Client: A leucine on a helix sits at the heart of this site, on a Halobacterial output domain-containing protein from Halobacteria.

The target sequence is: MVGGELQVSEGVVRAVARRTHRDETELPPLYDQIDPGALDSLINGMTDGEVSFAYAGCDITVGSDGSVHVGDRRTVGPGSVPASGD

My starting minibinder is: SNFLRGLPIRFTEEDLRRGRMVRDVTLPDGRTLRVRVELRERLPGRRARIRIEVFMPRSGQRIIADDEPVNLPEVLTRIAILMIIMMPPPQ

Here is the predicted structure of the unmutated complex.
């Protein structure tokens, strides 16, 4: 019950706040854009996969292990070809 | 929710053969969702690696799940959950 069911959705808001150097109260409410309880249920039901969506101007990727990554839509890693731009 | 149980989302045999399904679903309240399912890899035991995207064209909202392994009967469950995620409670 202390498990991570709500931690994924809360983790998303927290990670975006950290990445953008904002207070969580400065972000749009996650609930206005997606159902956070349903997101948590989806992640908890996955075996090996990920879910991605846009939130607060960021690209969000949540792994089935509960990890949260916040980044740009075009970012695939430092080693990709950033000079090619898009 | 109960109104999602009435929505016809099915894989045809042609969809399964192609490994791709795209459906536009019109909800009772008039909102439209586009559901795309792509089979990335077939696995033993009727399992598959599946990418599911639900998109609401009017708002531009989009959510993508990339899951493996998923039995084909479970793909409909994933689609339903993704549709629920995209639809805030009625207010």
């Amino acid at each position: 019950m202390v498990g991570g069911e709500l931690q994924v959705s809360e983790g998303v808001v927290r990670a975006v706040a950290r990445r953008t150097h904002r207070d969580e109260t400065e972000l749009p409410p996650l609930y206005d854009q997606i159902d956070p309880g349903a997101l948590d249920s989806l992640i908890n039901g996955m075996t090996d996969g990920e879910v991605s969506f846009a939130y607060a101007g960021c690209d969000i990727t949540v792994g089935s292990d509960g990890s949260v990554h916040v980044g740009d839509r075009r970012t695939v890693g430092p080693g990709s070809v950033p000079a090619s731009g898009d | 929710s109960n109104f999602l149980r009435g929505l016809p989302i099915r894989f045809t045999e042609e969809d399964l053969r192609r490994g791709r399904m795209v459906r536009d679903v019109t909800l009772p309240d008039g909102r439209t969702l586009r559901v795309r399912v792509e089979l990335r890899e077939r696995l033993p035991g009727r399992r598959a690696r599946i990418r599911i995207e639900v998109f609401m064209p009017r708002s531009g909202q989009r959510i993508i799940a990339d899951d493996e392994p998923v039995n084909l009967p479970e793909v409909l469950t994933r689609i339903a959950i993704l549709m629920i995620i995209m639809m805030p409670p009625p207010q």

How do they meet?

Consultant: Every structure and outcome here is a model's prediction, plausible but unconfirmed by measurement. That leucine is the target's L42, covered by I81, L82 and I85 of the binder's second helix. Alongside, the binder's fourth strand forms backbone hydrogen bonds with target D48, E50 and S52. This design is our initial baseline.

Client: The first step is I63A with D67E, in that strand. I63 rests against target V51 and F53, and D67 against target M46. True or false: the variant is predicted to bind less well than the baseline.

Consultant: True, far less well. A63 only grazes target S52 and F53, while E67 still meets M46. Binder L82 leaves target L42, and binder I84 gains target D35 and A38. Alanine probably offers too little hydrophobic bulk, though either replacement could be responsible.

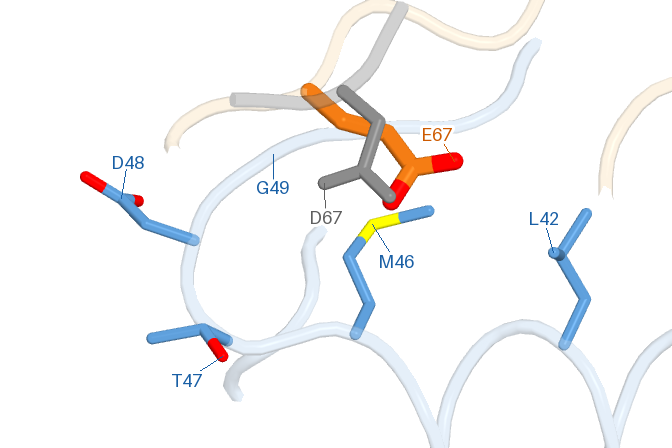
D67E near target M46, T47 and D48, with the old side chain gray, the new one orange and target residues blue. In every panel, a dashed line is a polar contact in that particular model; a bond that most other predictions lack is treated as absent in the text.

Client: Binder R62 brushes target S52, F53 and A54. Binder I85 nestles among target I34, A38, L39 and L42, with a backbone hydrogen bond to D35. Rate R62F with I85L: helps, hurts, or neutral?

Consultant: Hurts badly, in the prediction. No reliable bound arrangement emerges. That hydrophobic patch may prefer isoleucine's shape, but R62F could equally be the cause.

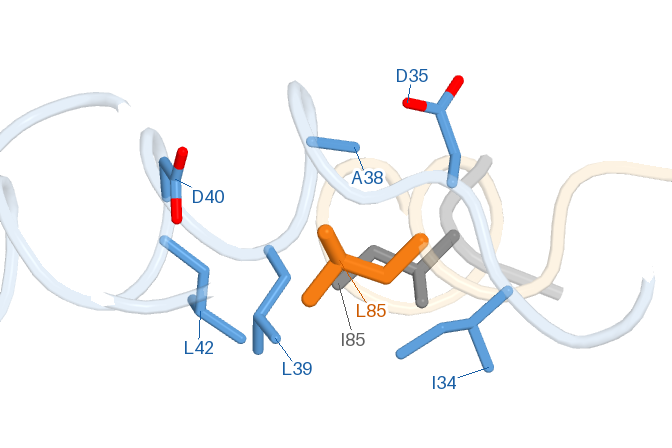
I85L, laid onto the earlier pose, among target I34, A38, L39 and L42.

Client: R62I with I63L changes that lightly touching arginine and its neighbor on target V51 and F53. Is the variant worth pursuing for binding?

Consultant: No, it is expected to bind much worse. I62 reaches target V76, L63 keeps F53 but loses V51, and binder E68 stops resting against target D48. Leucine's different branching may fit the target strand less snugly, although its effect isn't isolated.

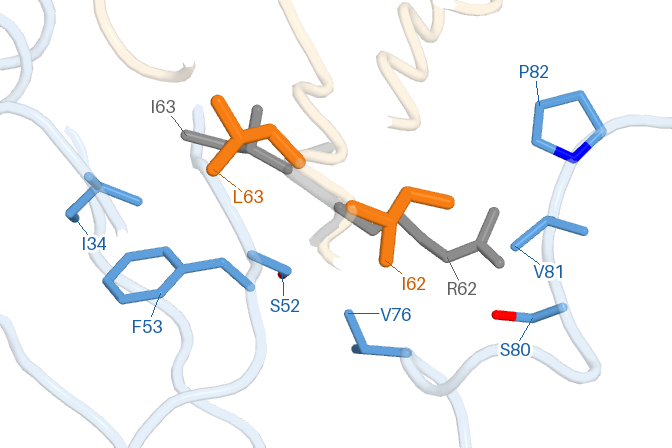
R62I and I63L near target S52, F53 and V76, with the old binder laid onto the new pose.

Client: Binder I64 pairs its backbone with target S52, and binder E68 both pairs with and leans on target D48. True or false: I64T with E68P weakens predicted binding.

Consultant: True, greatly. T64 keeps its hydrogen bond, while P68 touches target D48 without bonding. Binder L82 loses target L42, and binder Q61 gains target Q33. Proline, rigid and lacking an amide hydrogen, may distort the strand, though the more polar threonine could contribute.

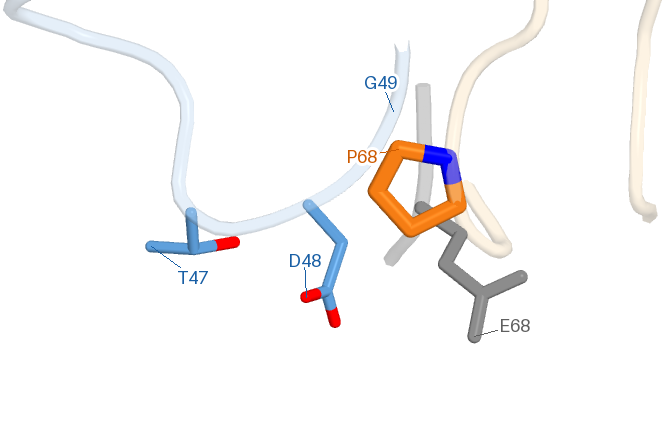
E68P beside target T47, D48 and G49.

Client: How would you rate D67A with I85F? The aspartate lies against target M46, and the isoleucine fills the patch around target L39.

Consultant: It hurts predicted binding severely, leaving no trustworthy placement. Phenylalanine may be too bulky for the patch, or alanine too small beside target M46.

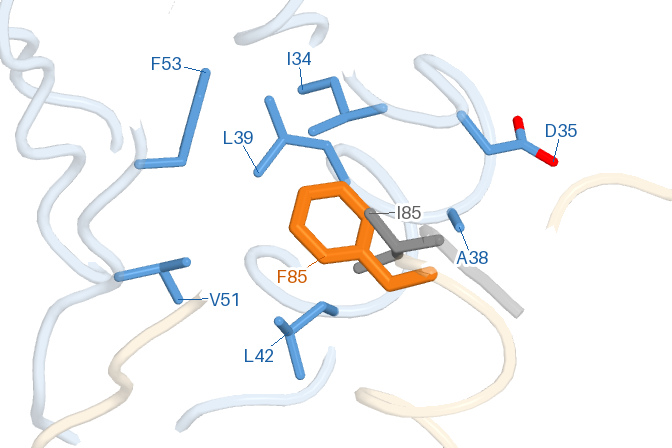
I85F among target I34, A38, L39, L42 and F53.

Client: Is E68S with P69V worth pursuing? E68 holds target D48, while P69, in the following binder loop, has no stable contact.

Consultant: No, modelled binding is worse. The binder shifts: S68 meets target M46, and V69 hydrogen-bonds to target T47 and D48. Binder I64 takes over target V51 and F53 from I63, and binder A65 takes over the bond to target S52. The strand seems to slip by a residue, perhaps because removing proline frees a backbone donor.

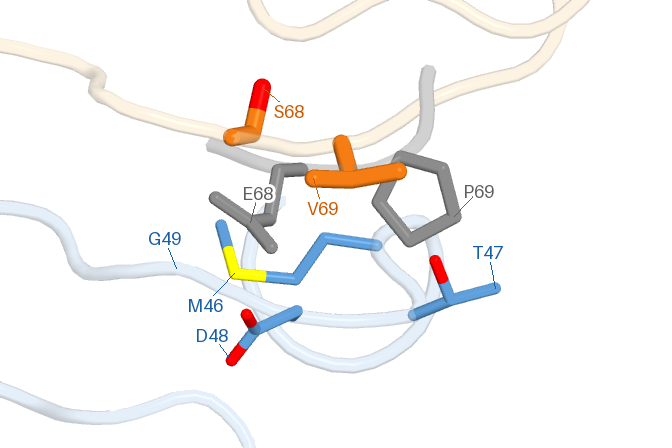
E68S and P69V near target M46, T47 and D48, with the old binder laid onto the new pose.

Client: R78, on the binder's second helix, hydrogen-bonds to target G45's backbone. Binder loop residue P89 has no lasting partner. True or false: with R78W and P89L, the binder falls short of the baseline.

Consultant: True, predicted binding falls far short. W78 lies across target L42, G45 and M46, and L89 skims target D32. Binder I63 loses its packing with target F53, as does binder E68 with target D48. The large ring may unsettle the strand, but the loop replacement clouds that reading.

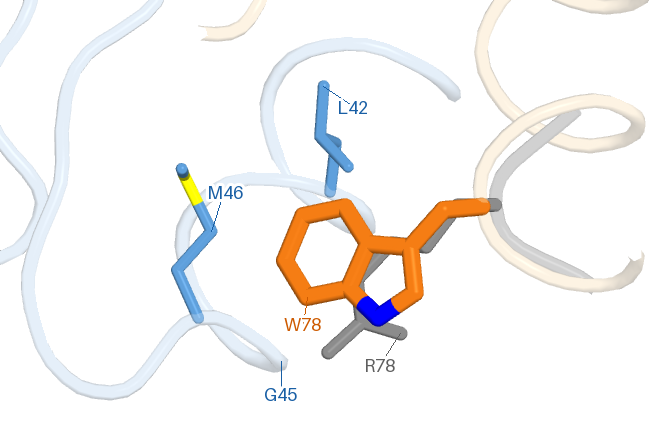
R78W beside target L42, G45 and M46.

Client: Rate D67M with E68D, at the strand positions touching target M46 and D48 respectively.

Consultant: It hurts heavily, with no dependable complex predicted. Aspartate generally favors strands less than glutamate does, which might matter, but there are no contacts to settle the cause.

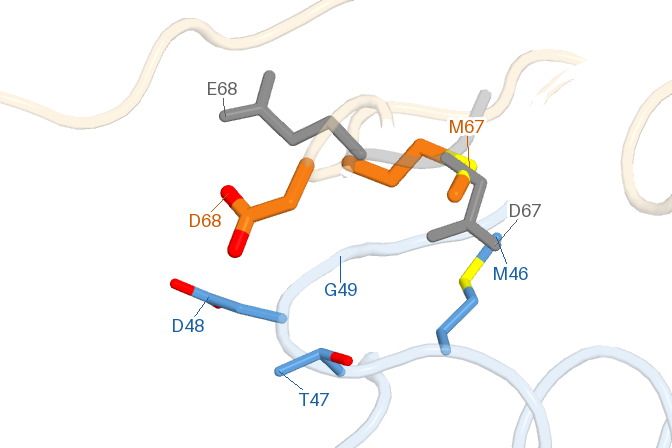
D67M and E68D near target M46, T47, D48 and G49.

Client: Q61, in the binder's fourth strand, only brushes target Q33. Is Q61L worth pursuing?

Consultant: No, it is predicted to bind far worse, and its position on the target becomes uncertain. A polar side chain may suit this spot, though such faint contact doesn't explain so large a loss.

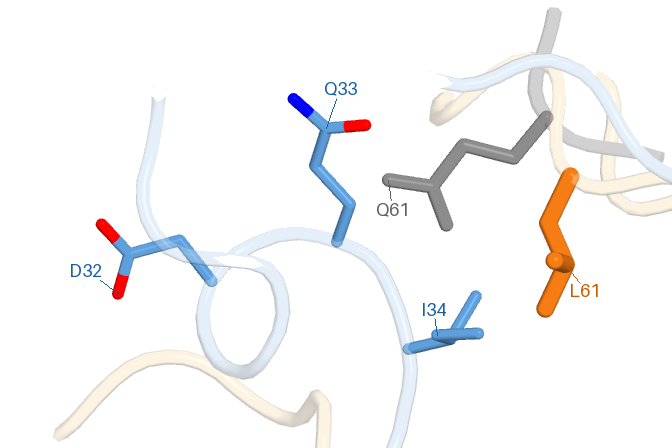
Q61L, laid onto the earlier pose, near target D32, Q33 and I34.

Client: Binder I81 sits against target L42. True or false: with I81L, the binder no longer binds as well as the baseline.

Consultant: False; it is predicted to bind better, and I81L joins the baseline. L81 keeps target L42, and binder I84 now meets target A38. Leucine suits helices better than isoleucine does, so it may seat this one more comfortably.

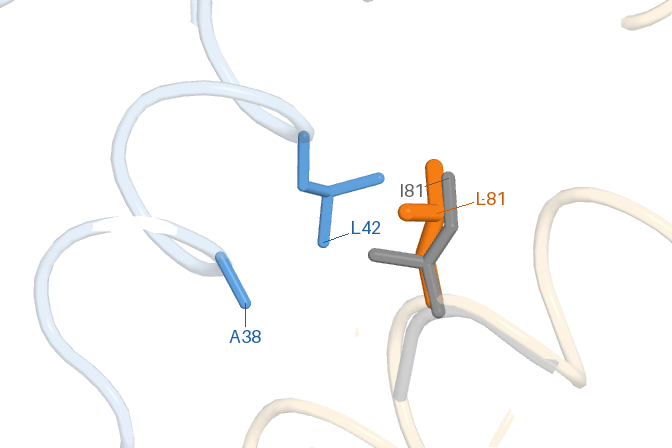
I81L beside target A38 and L42.

Client: M56, in the binder's third strand, has no regular contact with the target. Does M56R help, hurt, or do neither?

Consultant: It hurts sharply in the model, which finds no convincing docking. Contacts don't explain this; the added charge might disturb the binder's own fold.

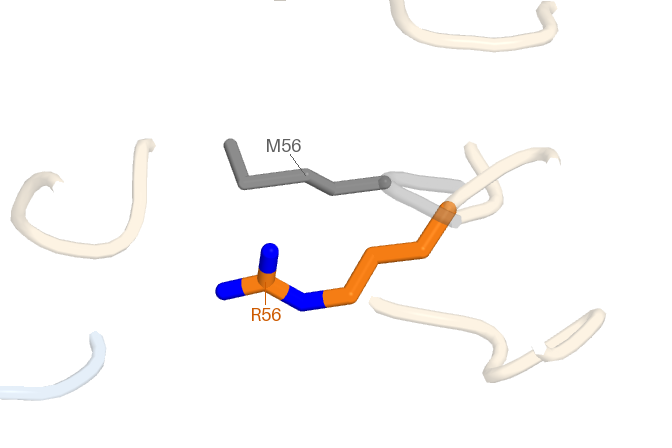
M56R, laid onto the earlier pose, with no target residue close enough to draw.

Client: R78I removes the arginine that bonds to target G45's backbone. Is it worth pursuing?

Consultant: Not for binding, which is predicted to be about the same, so the baseline keeps R78. I78 leans on target L42, and that hydrophobic contact may offset the lost hydrogen bond.

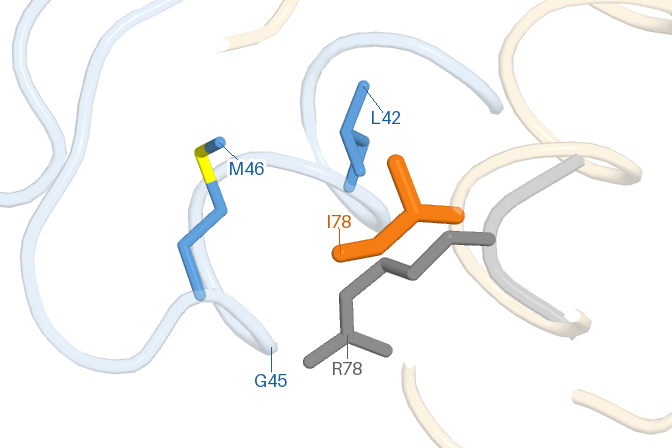
R78I near target L42, G45 and M46.

Client: In this baseline, binder E68 rests on target M46, and binder P89 grazes target Y31 and D35. True or false: E68F with P89E binds less well.

Consultant: False; it is expected to bind about as well, and neither replacement is kept. F68 lies against target D48 and G49, while E89 finds no steady partner. The ring seems to trade one contact for others of similar value.

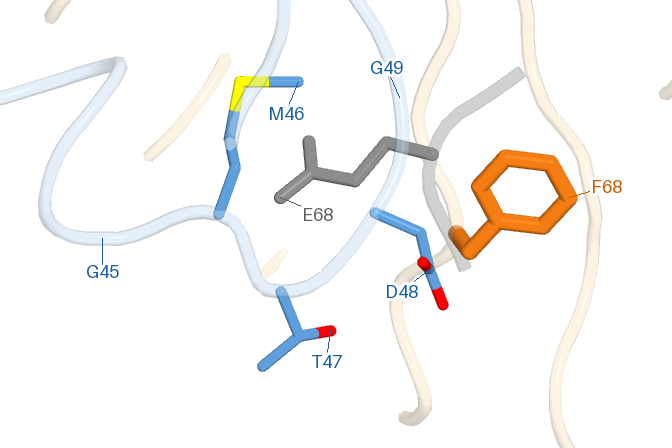
E68F near target M46, D48 and G49.

Client: Rate R40L with I64V. R40, in the binder's second strand, has no persistent target contact, and I64 pairs with target S52.

Consultant: It helps predicted binding, and both enter the baseline. V64 keeps the backbone bond, and L40 still has no steady contact. Binder R49 now hydrogen-bonds to target D48's backbone, and binder D67 to the backbones of target T47 and D48. The sheet may settle better against that loop, but neither replacement can take the credit alone.

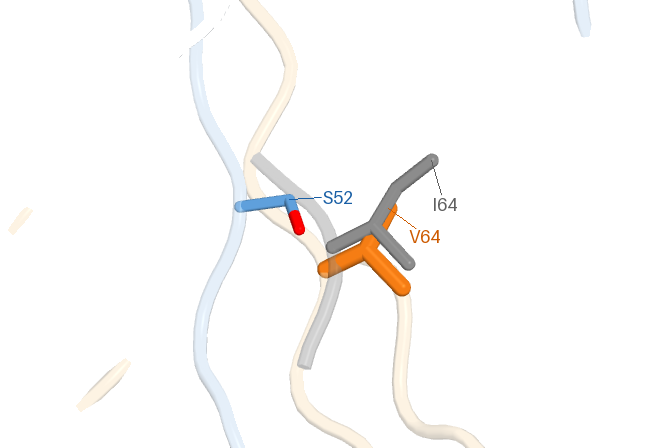
I64V beside target S52, with the old binder laid onto the new pose.

Client: The next step pairs M56R with R78H. M56 still lacks a stable contact, while R78 now touches target L42 as well as bonding to G45. Is it worth pursuing?

Consultant: No, computed binding is much worse. The binder moves, and neither new residue holds the target. Binder R49 loses its bond to target D48, and binder D67 and E68 lose theirs to target T47. M56R is damaging by itself in the earlier step, so histidine may not be to blame.

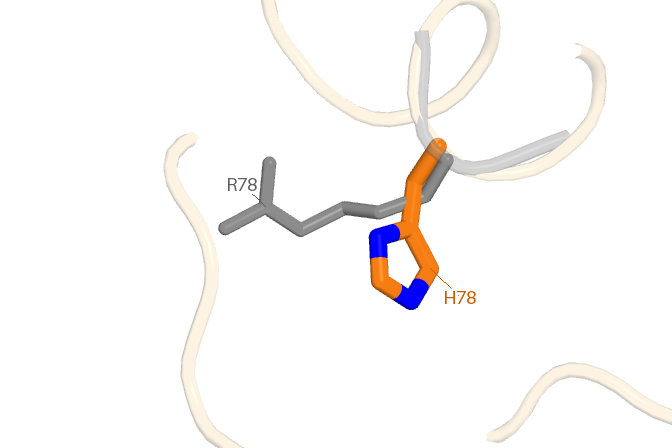
R78H, with the old binder laid onto the new pose and no target residue close enough to draw.

Client: E53, in the binder's third strand, makes no consistent target contact. True or false: E53K weakens binding relative to the baseline.

Consultant: True, the predicted loss is large, with no credible bound arrangement. Reversing the charge might upset the binder's arginine-rich sheet, but the interface contacts offer no explanation.

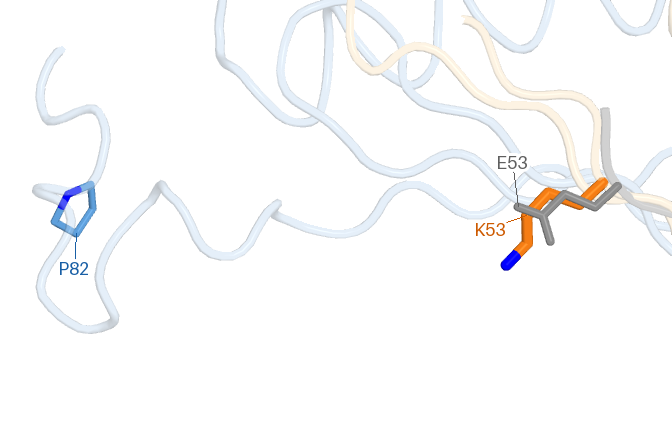
E53K near target P82.

Client: Which design comes out best overall?

Consultant: The one carrying R40L, I64V and I81L. It is predicted to bind better than the start, with a confidently modelled interface.

Its sequence is: SNFLRGLPIRFTEEDLRRGRMVRDVTLPDGRTLRVRVELLERLPGRRARIRIEVFMPRSGQRIVADDEPVNLPEVLTRIALLMIIMMPPPQ

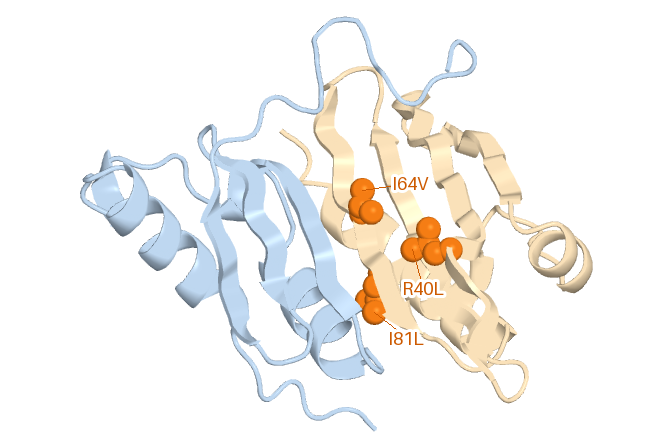
The whole final complex, with the target pale blue, the binder pale orange and the R40L, I64V and I81L side chains as orange spheres.

Client: So what does this target want from a binder?

Consultant: The predictions favor a hydrophobic helix face beside a paired strand. On the binder's helix, leucines at 81 and 82 cover target L42, I84 meets target A38, and I85 fills the patch of target I34, A38, L39 and L42. Binder position 78 accepts either arginine's hydrogen bond or isoleucine's packing.

On the binder's strand, they favor isoleucine at 63 against target V51 and F53, with V64 and D66 pairing their backbones with target S52 and E50. Polar side chains at binder R49 and D67 hold the backbone of the target's loop around D48.

They argue against arginine at binder position 56, lysine at 53 and leucine at 61, even though these positions have little or no target contact. Replacing binder I63, D67 or I85, or putting proline at 68 or tryptophan at 78, also looks risky, though that evidence comes only from paired replacements.